The surface that this nanobody covers lies on a putative RING-finger domain protein from Aspergillus fumigatus. It joins two helical stretches, where hydrophobic and charged side chains mingle, with neighbouring strand and loop residues. Every structure and every effect on binding described here comes from computation, not experiment.

The target sequence: MFTATPKRRLEHLDEAAPVKSLQQWQASWCSEESPLLSKDDPLTCTICLEEVLTPQPVHCLGCRHVLHCWCLEKWFLRFHNTCPVCHRTICSDETVDIV

The starting nanobody: EVQLVESGGGLVQPGGSLRLSCAASGRTDDLYFMAWFRQAPGQEREFVAGIYEIGGFTLYADSVRGRFTNSRDNSKNTLYLQMNSLRAEDTAVYYCAAAEFGGFDNPTYPSSQDYWGQGTLVTVSS

Predicted starting complex, target first:
């Protein structure tokens, strides 16, 4: 039995990994000398296999894997709580896992 | 069901301003994304601006960024589009649109929207 609605699950996702544009999020990487070779290189969402463009929304995952906001949300609502690329847990809240 | 009703369109000179309103009614609790699209004569409907219901992140088409602002009232039943520094190329019918949870496609596509308003005409002309 599920204890959370889709809306509530997405609220938890937003709290754990807020939404920003890819451009905004990449800007926060500059102070760490990001391991990415170039910010100009196209990034591809592994869920839909299409490019993530710089103004498009993404969830700011701790693992820094880049996926379209809507792609990750669909993945998350299919009862997944991990990054589809590296399997790192996204939300540590127990109520999210029960769903 | 959700109904969307736009208002605020009209005739304005270049450089002028208008504010569009979209009143949403019905089962608005299920909405995921609300947006403005526009369609000029002979053109396809194009995305203008939108807002995610959760978190409030706003998106803008490049052609309007810095000139148009999306906002909502406290009830989240009315979406506003403040349009400043209007240009002739902004002339179009402006449509309010909304998507429910479940689709989760690129929200800038017209095909991603579940509900549409009737449209309100904006004409920018001297």
């Amino acid at each position: 039995m599920f204890t959370a609605t889709p809306k509530r699950r997405l609220e938890h996702l937003d709290e754990a990994a807020p939404v920003k544009s890819l451009q905004q999020w990449q800007a926060s990487w500059c102070s760490e000398e990001s391991p990415l070779l170039s910010k100009d290189d196209p990034l591809t969402c592994t869920i839909c296999l299409e490019e993530v463009l710089t103004p498009q929304p993404v969830h700011c995952l701790g693992c820094r894997h880049v996926l379209h906001c809507w792609c990750l949300e669909k993945w998350f609502l299919r009862f997944h709580n991990t990054c589809p690329v590296c399997h790192r847990t996204i939300c540590s809240d127990e109520t999210v896992d029960i769903v | 069901e959700v109904q969307l009703v736009e208002s605020g369109g009209g005739l304005v000179q270049p450089g002028g301003s208008l504010r569009l309103s979209c009143a949403a009614s019905g089962r608005t609790d299920d909405l995921y994304f609300m947006a403005w699209f526009r369609q000029a004569p002979g053109q396809e409907r194009e995305f203008v601006a939108g807002i995610y219901e959760i978190g409030g992140f706003t998106l803008y088409a490049d052609s309007v960024r810095g000139r148009f602002t999306n906002s909502r009232d406290n009830s989240k039943n009315t979406l506003y589009l403040q349009m400043n520094s209007l240009r002739a190329e902004d002339t179009a019918v402006y449509y309010c649109a909304a998507a429910e949870f479940g689709g989760f496609d690129n929200p800038t596509y017209p095909s991603s929207q579940d509900y549409w308003g009737q449209g309100t005409l904006v004409t920018v002309s001297s």

Residues are numbered sequentially along each chain, without an antibody numbering scheme. On the target, one helix presents Pro6, Lys7, Leu10, Glu11 and Asp14, and the other Cys69, Trp70, Glu73, Lys74 and Leu77. Val19, Lys20, Ser21 and Pro57 lie in strands. The binder's CDR1 and CDR3 rest on the helices, while CDR2 reaches both helices and strands. All replacements are made in the binder, and each round is built on and compared with the best design so far.

The first round puts tyrosine in place of Phe101 in CDR3, which is expected to enhance affinity. The ring keeps its contacts with the target's Lys7 and Leu10 and now reaches Pro6. The added hydroxyl has no identified hydrogen-bond partner, so the gain may come from covering a little more of the helix. Tyr101 is carried forward.

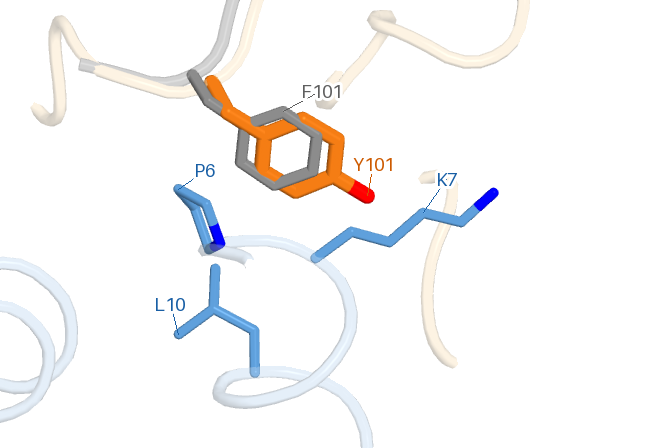
Tyrosine in place of Phe101 beside the target's Pro6, Lys7 and Leu10, with the old side chain gray, the new one orange and target residues blue. Throughout, dashed lines are the polar contacts of just the one model drawn; the description keeps to bonds found in a majority of the models.

With proline in place of Phe57 in CDR2, round two is predicted to diminish binding sharply. The phenylalanine lies across the target's Val19, Lys20, Ser21 and Pro57, whereas the variant cannot be placed reliably on the target. Proline probably both removes a broad packing surface and constrains the backbone. Phe57 stays.

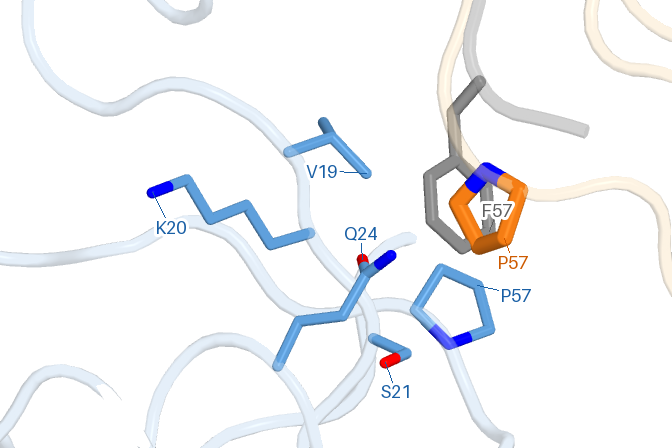
Proline in place of the binder's Phe57, with the target's Val19, Lys20, Ser21, Gln24 and Pro57.

Round three combines leucine in place of Tyr101, lysine in place of Asp105 and serine in place of Pro110, all in CDR3. Predicted affinity hardly moves. Leucine covers the same target residues as tyrosine, position 105 still only grazes the target's Trp70, and position 110 remains out of contact. The binder's Asp29 gains a backbone hydrogen bond to Lys7, while its Phe57 and Phe104 lose the target's Pro57 and Leu10, respectively. Gains and losses may cancel, and the set is not kept.

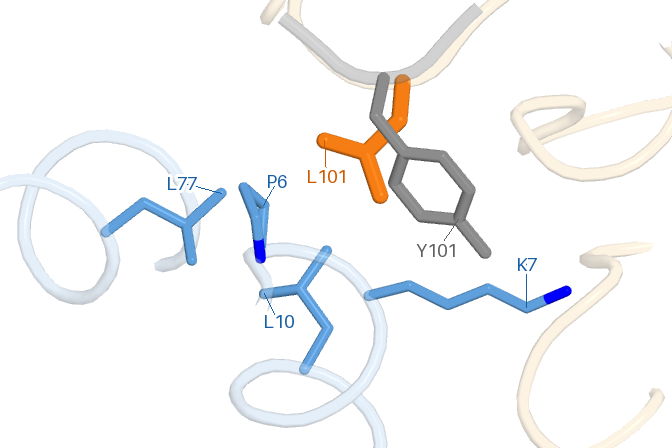
Leucine in place of Tyr101, with the target's Pro6, Lys7, Leu10 and Leu77.

Valine in place of Ile54 in CDR2, in round four, is expected to leave affinity about the same. One carbon shorter, valine gives up the target's Lys7 but holds Leu10, Glu11 and Asp14, suggesting that the extra reach adds little. Isoleucine remains.

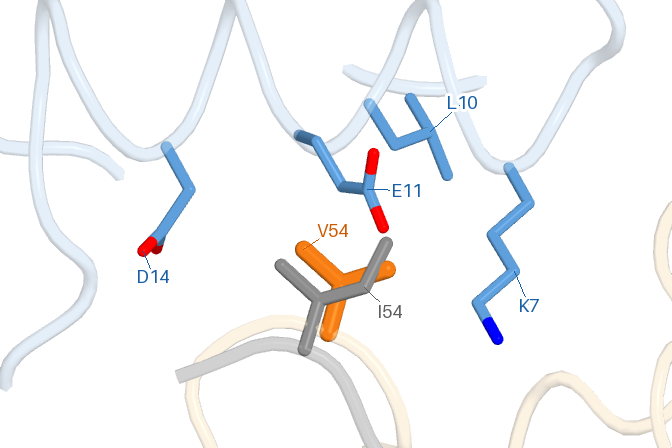
Valine in place of Ile54, with the target's Lys7, Leu10, Glu11 and Asp14.

Round five tries serine in place of Phe33 in CDR1, and a large drop in affinity is predicted. Neither side chain touches the target steadily, though the binder's Leu59 loses the target's Pro57. Removing the ring may unsettle the surrounding loops in this particular design, but the contacts explain little. The replacement is set aside.

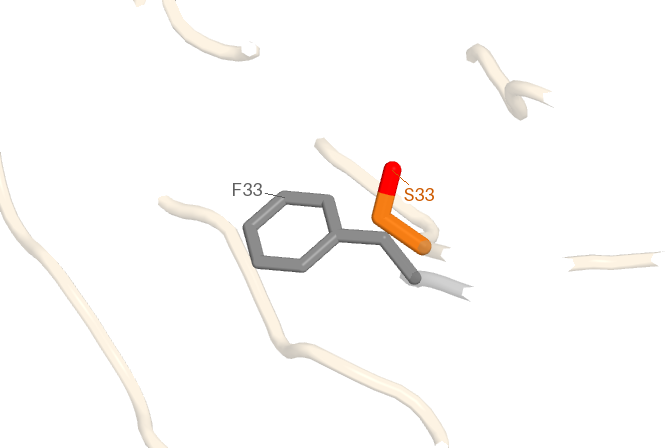
Serine in place of Phe33, with no target residue near enough to be drawn.

In round six, leucine in place of Tyr52 in CDR2 comes with serine in place of Gly102 and valine in place of Pro110 in CDR3. Together they are predicted to boost binding. Leucine keeps the tyrosine's contact with the target's Pro57 but lets go of Cys69, and positions 102 and 110 make no lasting contact before or after. The binder's Phe104 leaves Leu10 and settles against Trp70. The loops may sit more favorably, though no single replacement can be credited. All three enter the best design so far.

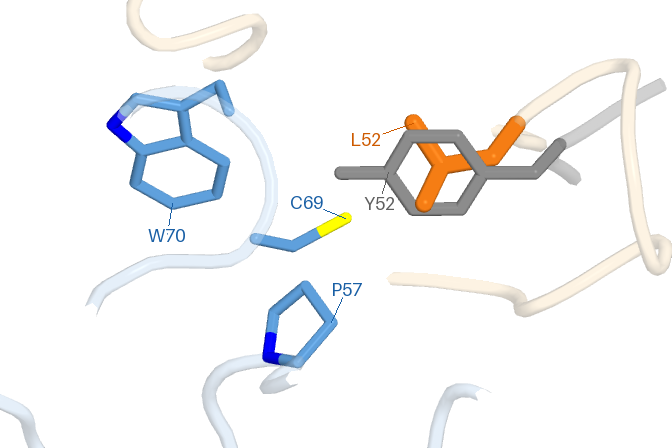
Leucine in place of Tyr52, with the target's Pro57, Cys69 and Trp70.

Isoleucine in place of Leu31 in CDR1 leaves predicted binding essentially unchanged in round seven. The two isomers are similarly hydrophobic, and neither engages the target. Leu31 is retained.

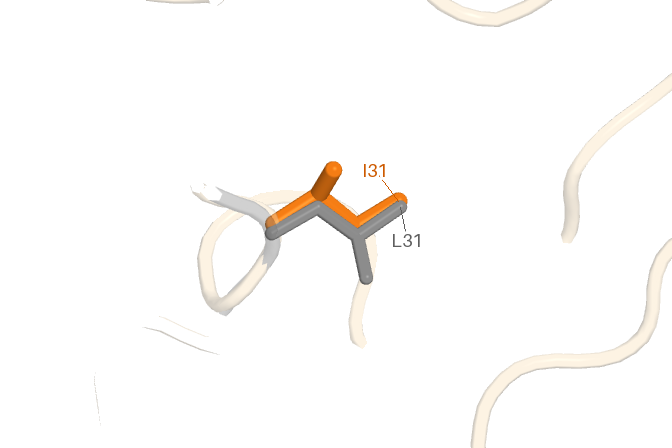
Isoleucine in place of Leu31, with no target residue within drawing range.

Round eight brings serine in place of Phe33, valine in place of Ile54 and, also in CDR2, isoleucine in place of Thr58. The combination is expected to enhance affinity. Valine now rests on the target's Leu10 and Glu11, without Lys7 or Asp14, while positions 33 and 58 stay clear of the target. These contacts do not account for the gain. Ser33 was strongly unfavorable alone in an earlier design, so its effect appears to depend on the residues around it. All three are carried forward.

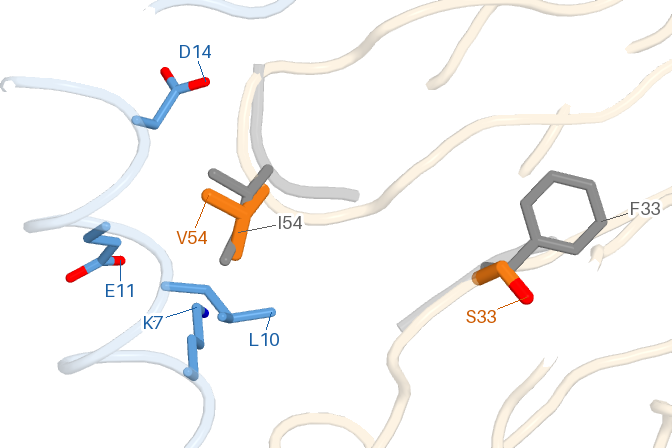
Valine in place of Ile54 and serine in place of Phe33, with the target's Lys7, Leu10, Glu11 and Asp14.

Round nine puts phenylalanine back in place of Tyr101, with no appreciable change in predicted affinity. Both rings now cover the target's Pro6, Lys7 and Leu10, which suggests that this coverage matters more than the hydroxyl itself. Tyrosine stays.

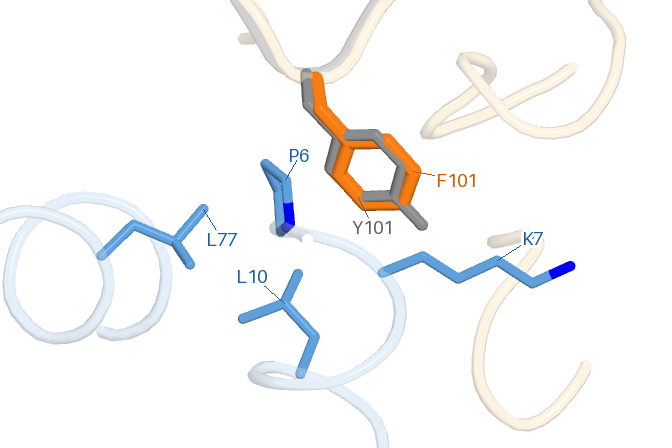
Phenylalanine in place of Tyr101, with the target's Pro6, Lys7, Leu10 and Leu77.

Phenylalanine in place of Val54, methionine in place of Leu59 and proline in place of Phe104 make up round ten, which is expected to reduce affinity. The ring at 54 extends to the target's Asp14, Val19 and Glu73, and methionine keeps Pro57. Proline at 104, in CDR3, holds Glu73 and Leu77 but loses Trp70 and Lys74. The binder's Tyr32 slips off Leu10, and its Asp29 exchanges a salt bridge with Lys7, present in the best design so far, for a backbone hydrogen bond. Wider contact at one position apparently fails to offset these losses, and the set is dropped.

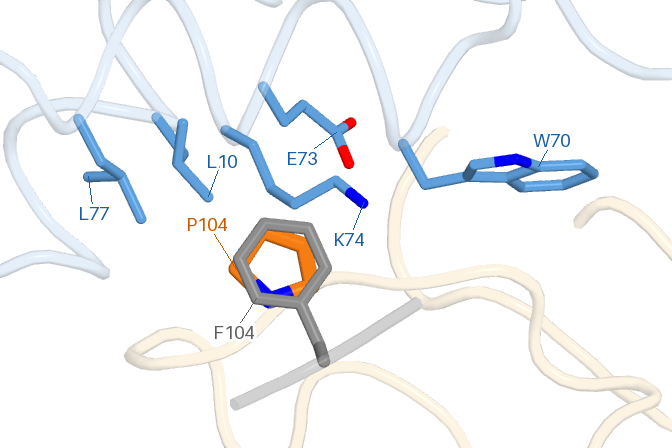
Proline in place of Phe104, with the target's Leu10, Trp70, Glu73, Lys74 and Leu77.

Round eleven uses isoleucine in place of Val54, leucine in place of Phe104 and serine in place of Pro107. Predicted binding falls steeply. Isoleucine regains the target's Lys7 and Asp14, but leucine reaches only Lys74, and serine merely brushes Trp70, against which the proline packed. The salt bridges from the binder's Asp29 to Lys7 and from its Asp105 to Lys74 both disappear. Since isoleucine and valine were earlier interchangeable, the CDR3 changes are the likelier cause. None is kept.

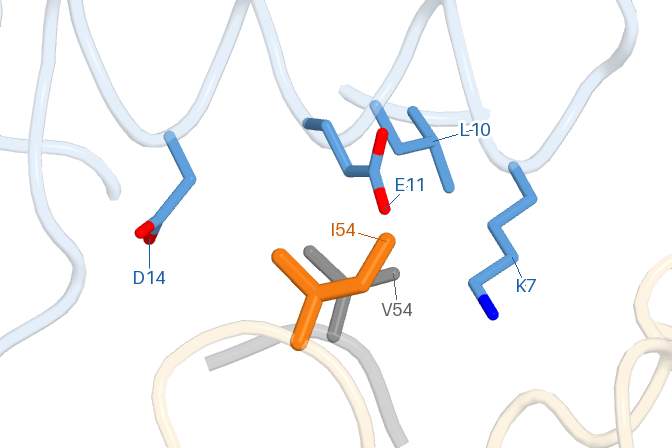
Isoleucine in place of Val54, with the target's Lys7, Leu10, Glu11 and Asp14.

Arginine in place of Leu59 in CDR2, in round twelve, is expected to reduce affinity greatly. Leucine makes a nonpolar contact with the target's Pro57, and with arginine no dependable binding arrangement emerges. A long, charged side chain is probably a poor partner for the proline ring. Leu59 remains.

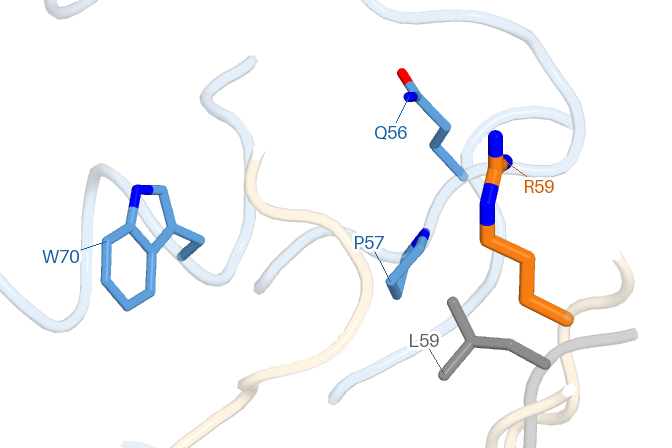
Arginine in place of Leu59, with the target's Gln56, Pro57 and Trp70.

Round thirteen places leucine in place of Asn106 in CDR3 and is predicted to diminish binding severely. Leucine keeps the target's Trp70 and adds Cys71, and the binder's Tyr109 also arrives at Trp70. However, Phe104 loses Trp70 and Glu73, and the Asp29 salt bridge breaks. The new hydrophobic contacts seem to come at the cost of displacing the loop, so asparagine stays.

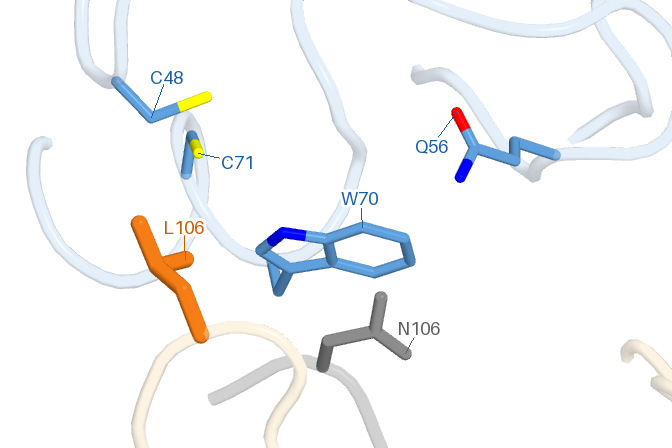
Leucine in place of Asn106, with the target's Cys48, Gln56, Trp70 and Cys71.

Round fourteen tests phenylalanine in place of Val54 alone, and affinity is expected to decline. The ring touches the target's Glu11 and Asp14 but not Leu10. As in round ten, the binder's Tyr32 loses Leu10 and Asp29 loses its salt bridge, suggesting that bulk here pushes CDR1 off the helix. Valine is retained.

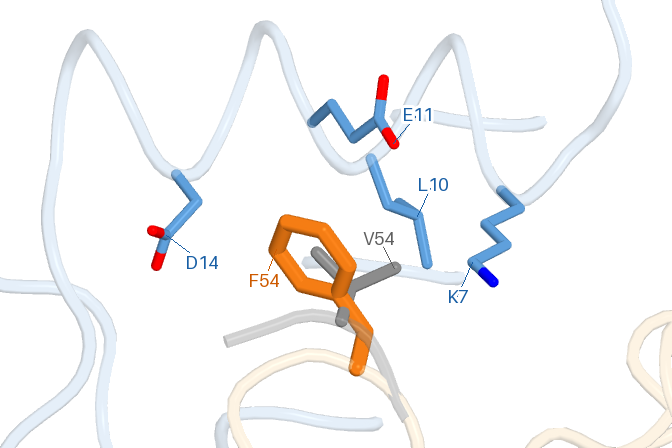
Phenylalanine in place of Val54, with the target's Lys7, Leu10, Glu11 and Asp14.

Glycine in place of Asp29, arginine in place of Gly55 and methionine in place of Phe104 are predicted to diminish binding in round fifteen. Where Gly55 in CDR2 only skimmed the target's Asp14, arginine packs against Asp14 and Val19 and forms salt bridges with Asp14 and Glu73. Yet glycine at 29 cannot pair with Lys7, methionine misses Leu77, and the binder's Val54 loses Glu11. The new charge pairs apparently do not compensate, though their separate worth is unknown. The set is not adopted.

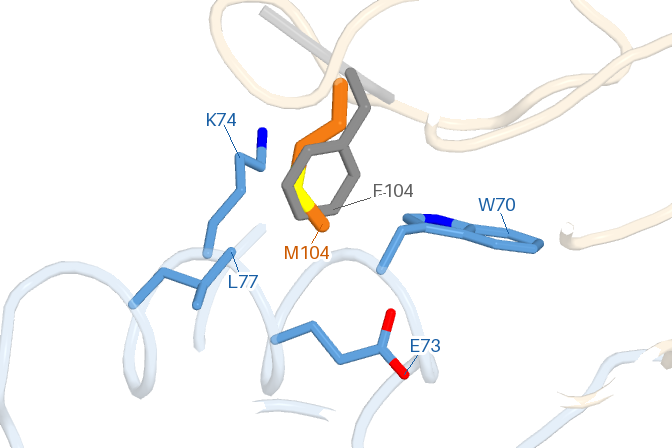
Methionine in place of Phe104, with the target's Trp70, Glu73, Lys74 and Leu77.

Round sixteen combines histidine in place of Tyr32, leucine in place of Val54 and leucine in place of Asn106. A large loss of affinity is expected. The variant has no trustworthy modelled position on the target, whereas Tyr32 had packed against Leu10 and Glu73 and hydrogen-bonded to the latter. Leu106 was already very costly alone, so the other two replacements cannot be judged. All are discarded.

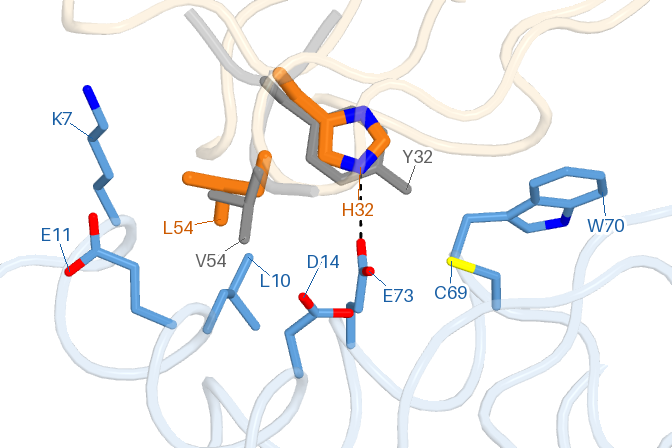
Leucine in place of Val54 and histidine in place of Tyr32, with the target's Lys7, Leu10, Glu11, Asp14, Cys69, Trp70 and Glu73.

The best design overall is that of round eight, carrying Ser33, Leu52, Val54, Ile58, Tyr101, Ser102 and Val110. It is predicted to bind far more strongly than the starting nanobody, with a confidently modelled interface.

Its sequence: EVQLVESGGGLVQPGGSLRLSCAASGRTDDLYSMAWFRQAPGQEREFVAGILEVGGFILYADSVRGRFTNSRDNSKNTLYLQMNSLRAEDTAVYYCAAAEYSGFDNPTYVSSQDYWGQGTLVTVSS

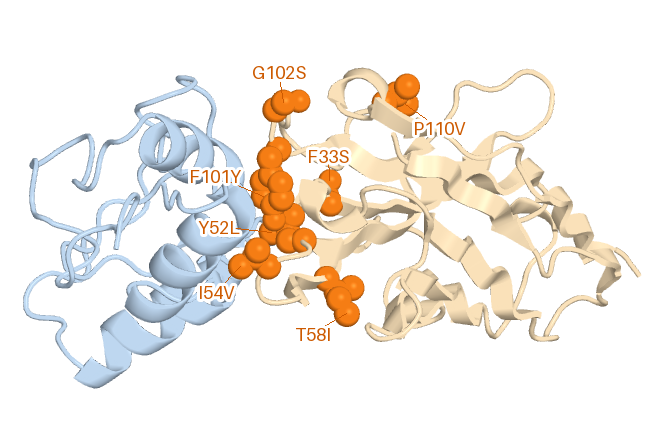
The whole final complex, with the target pale blue, the binder pale orange and the side chains that differ from the start as orange spheres.

Against this target, the predictions favor aromatic rings at binder position 57, over the strands, and at 104, along the helix from Trp70 to Leu77, although Phe104 was only ever replaced alongside other residues. The target's other helix suits tyrosine or phenylalanine at 101 and a compact, branched side chain at 54, with Tyr32 spanning Leu10 and Glu73. Nonpolar Leu52 and Leu59 meet the target's Pro57, Asn106 and Pro107 rest on Trp70, and Asp29 and Asp105 pair with Lys7 and Lys74. The predictions disfavor proline at 57, arginine at 59, leucine at 106 and phenylalanine at 54, and they accept serine at 33 only in the company of other changes. More generally, they discourage adding contacts that dislodge those already in place.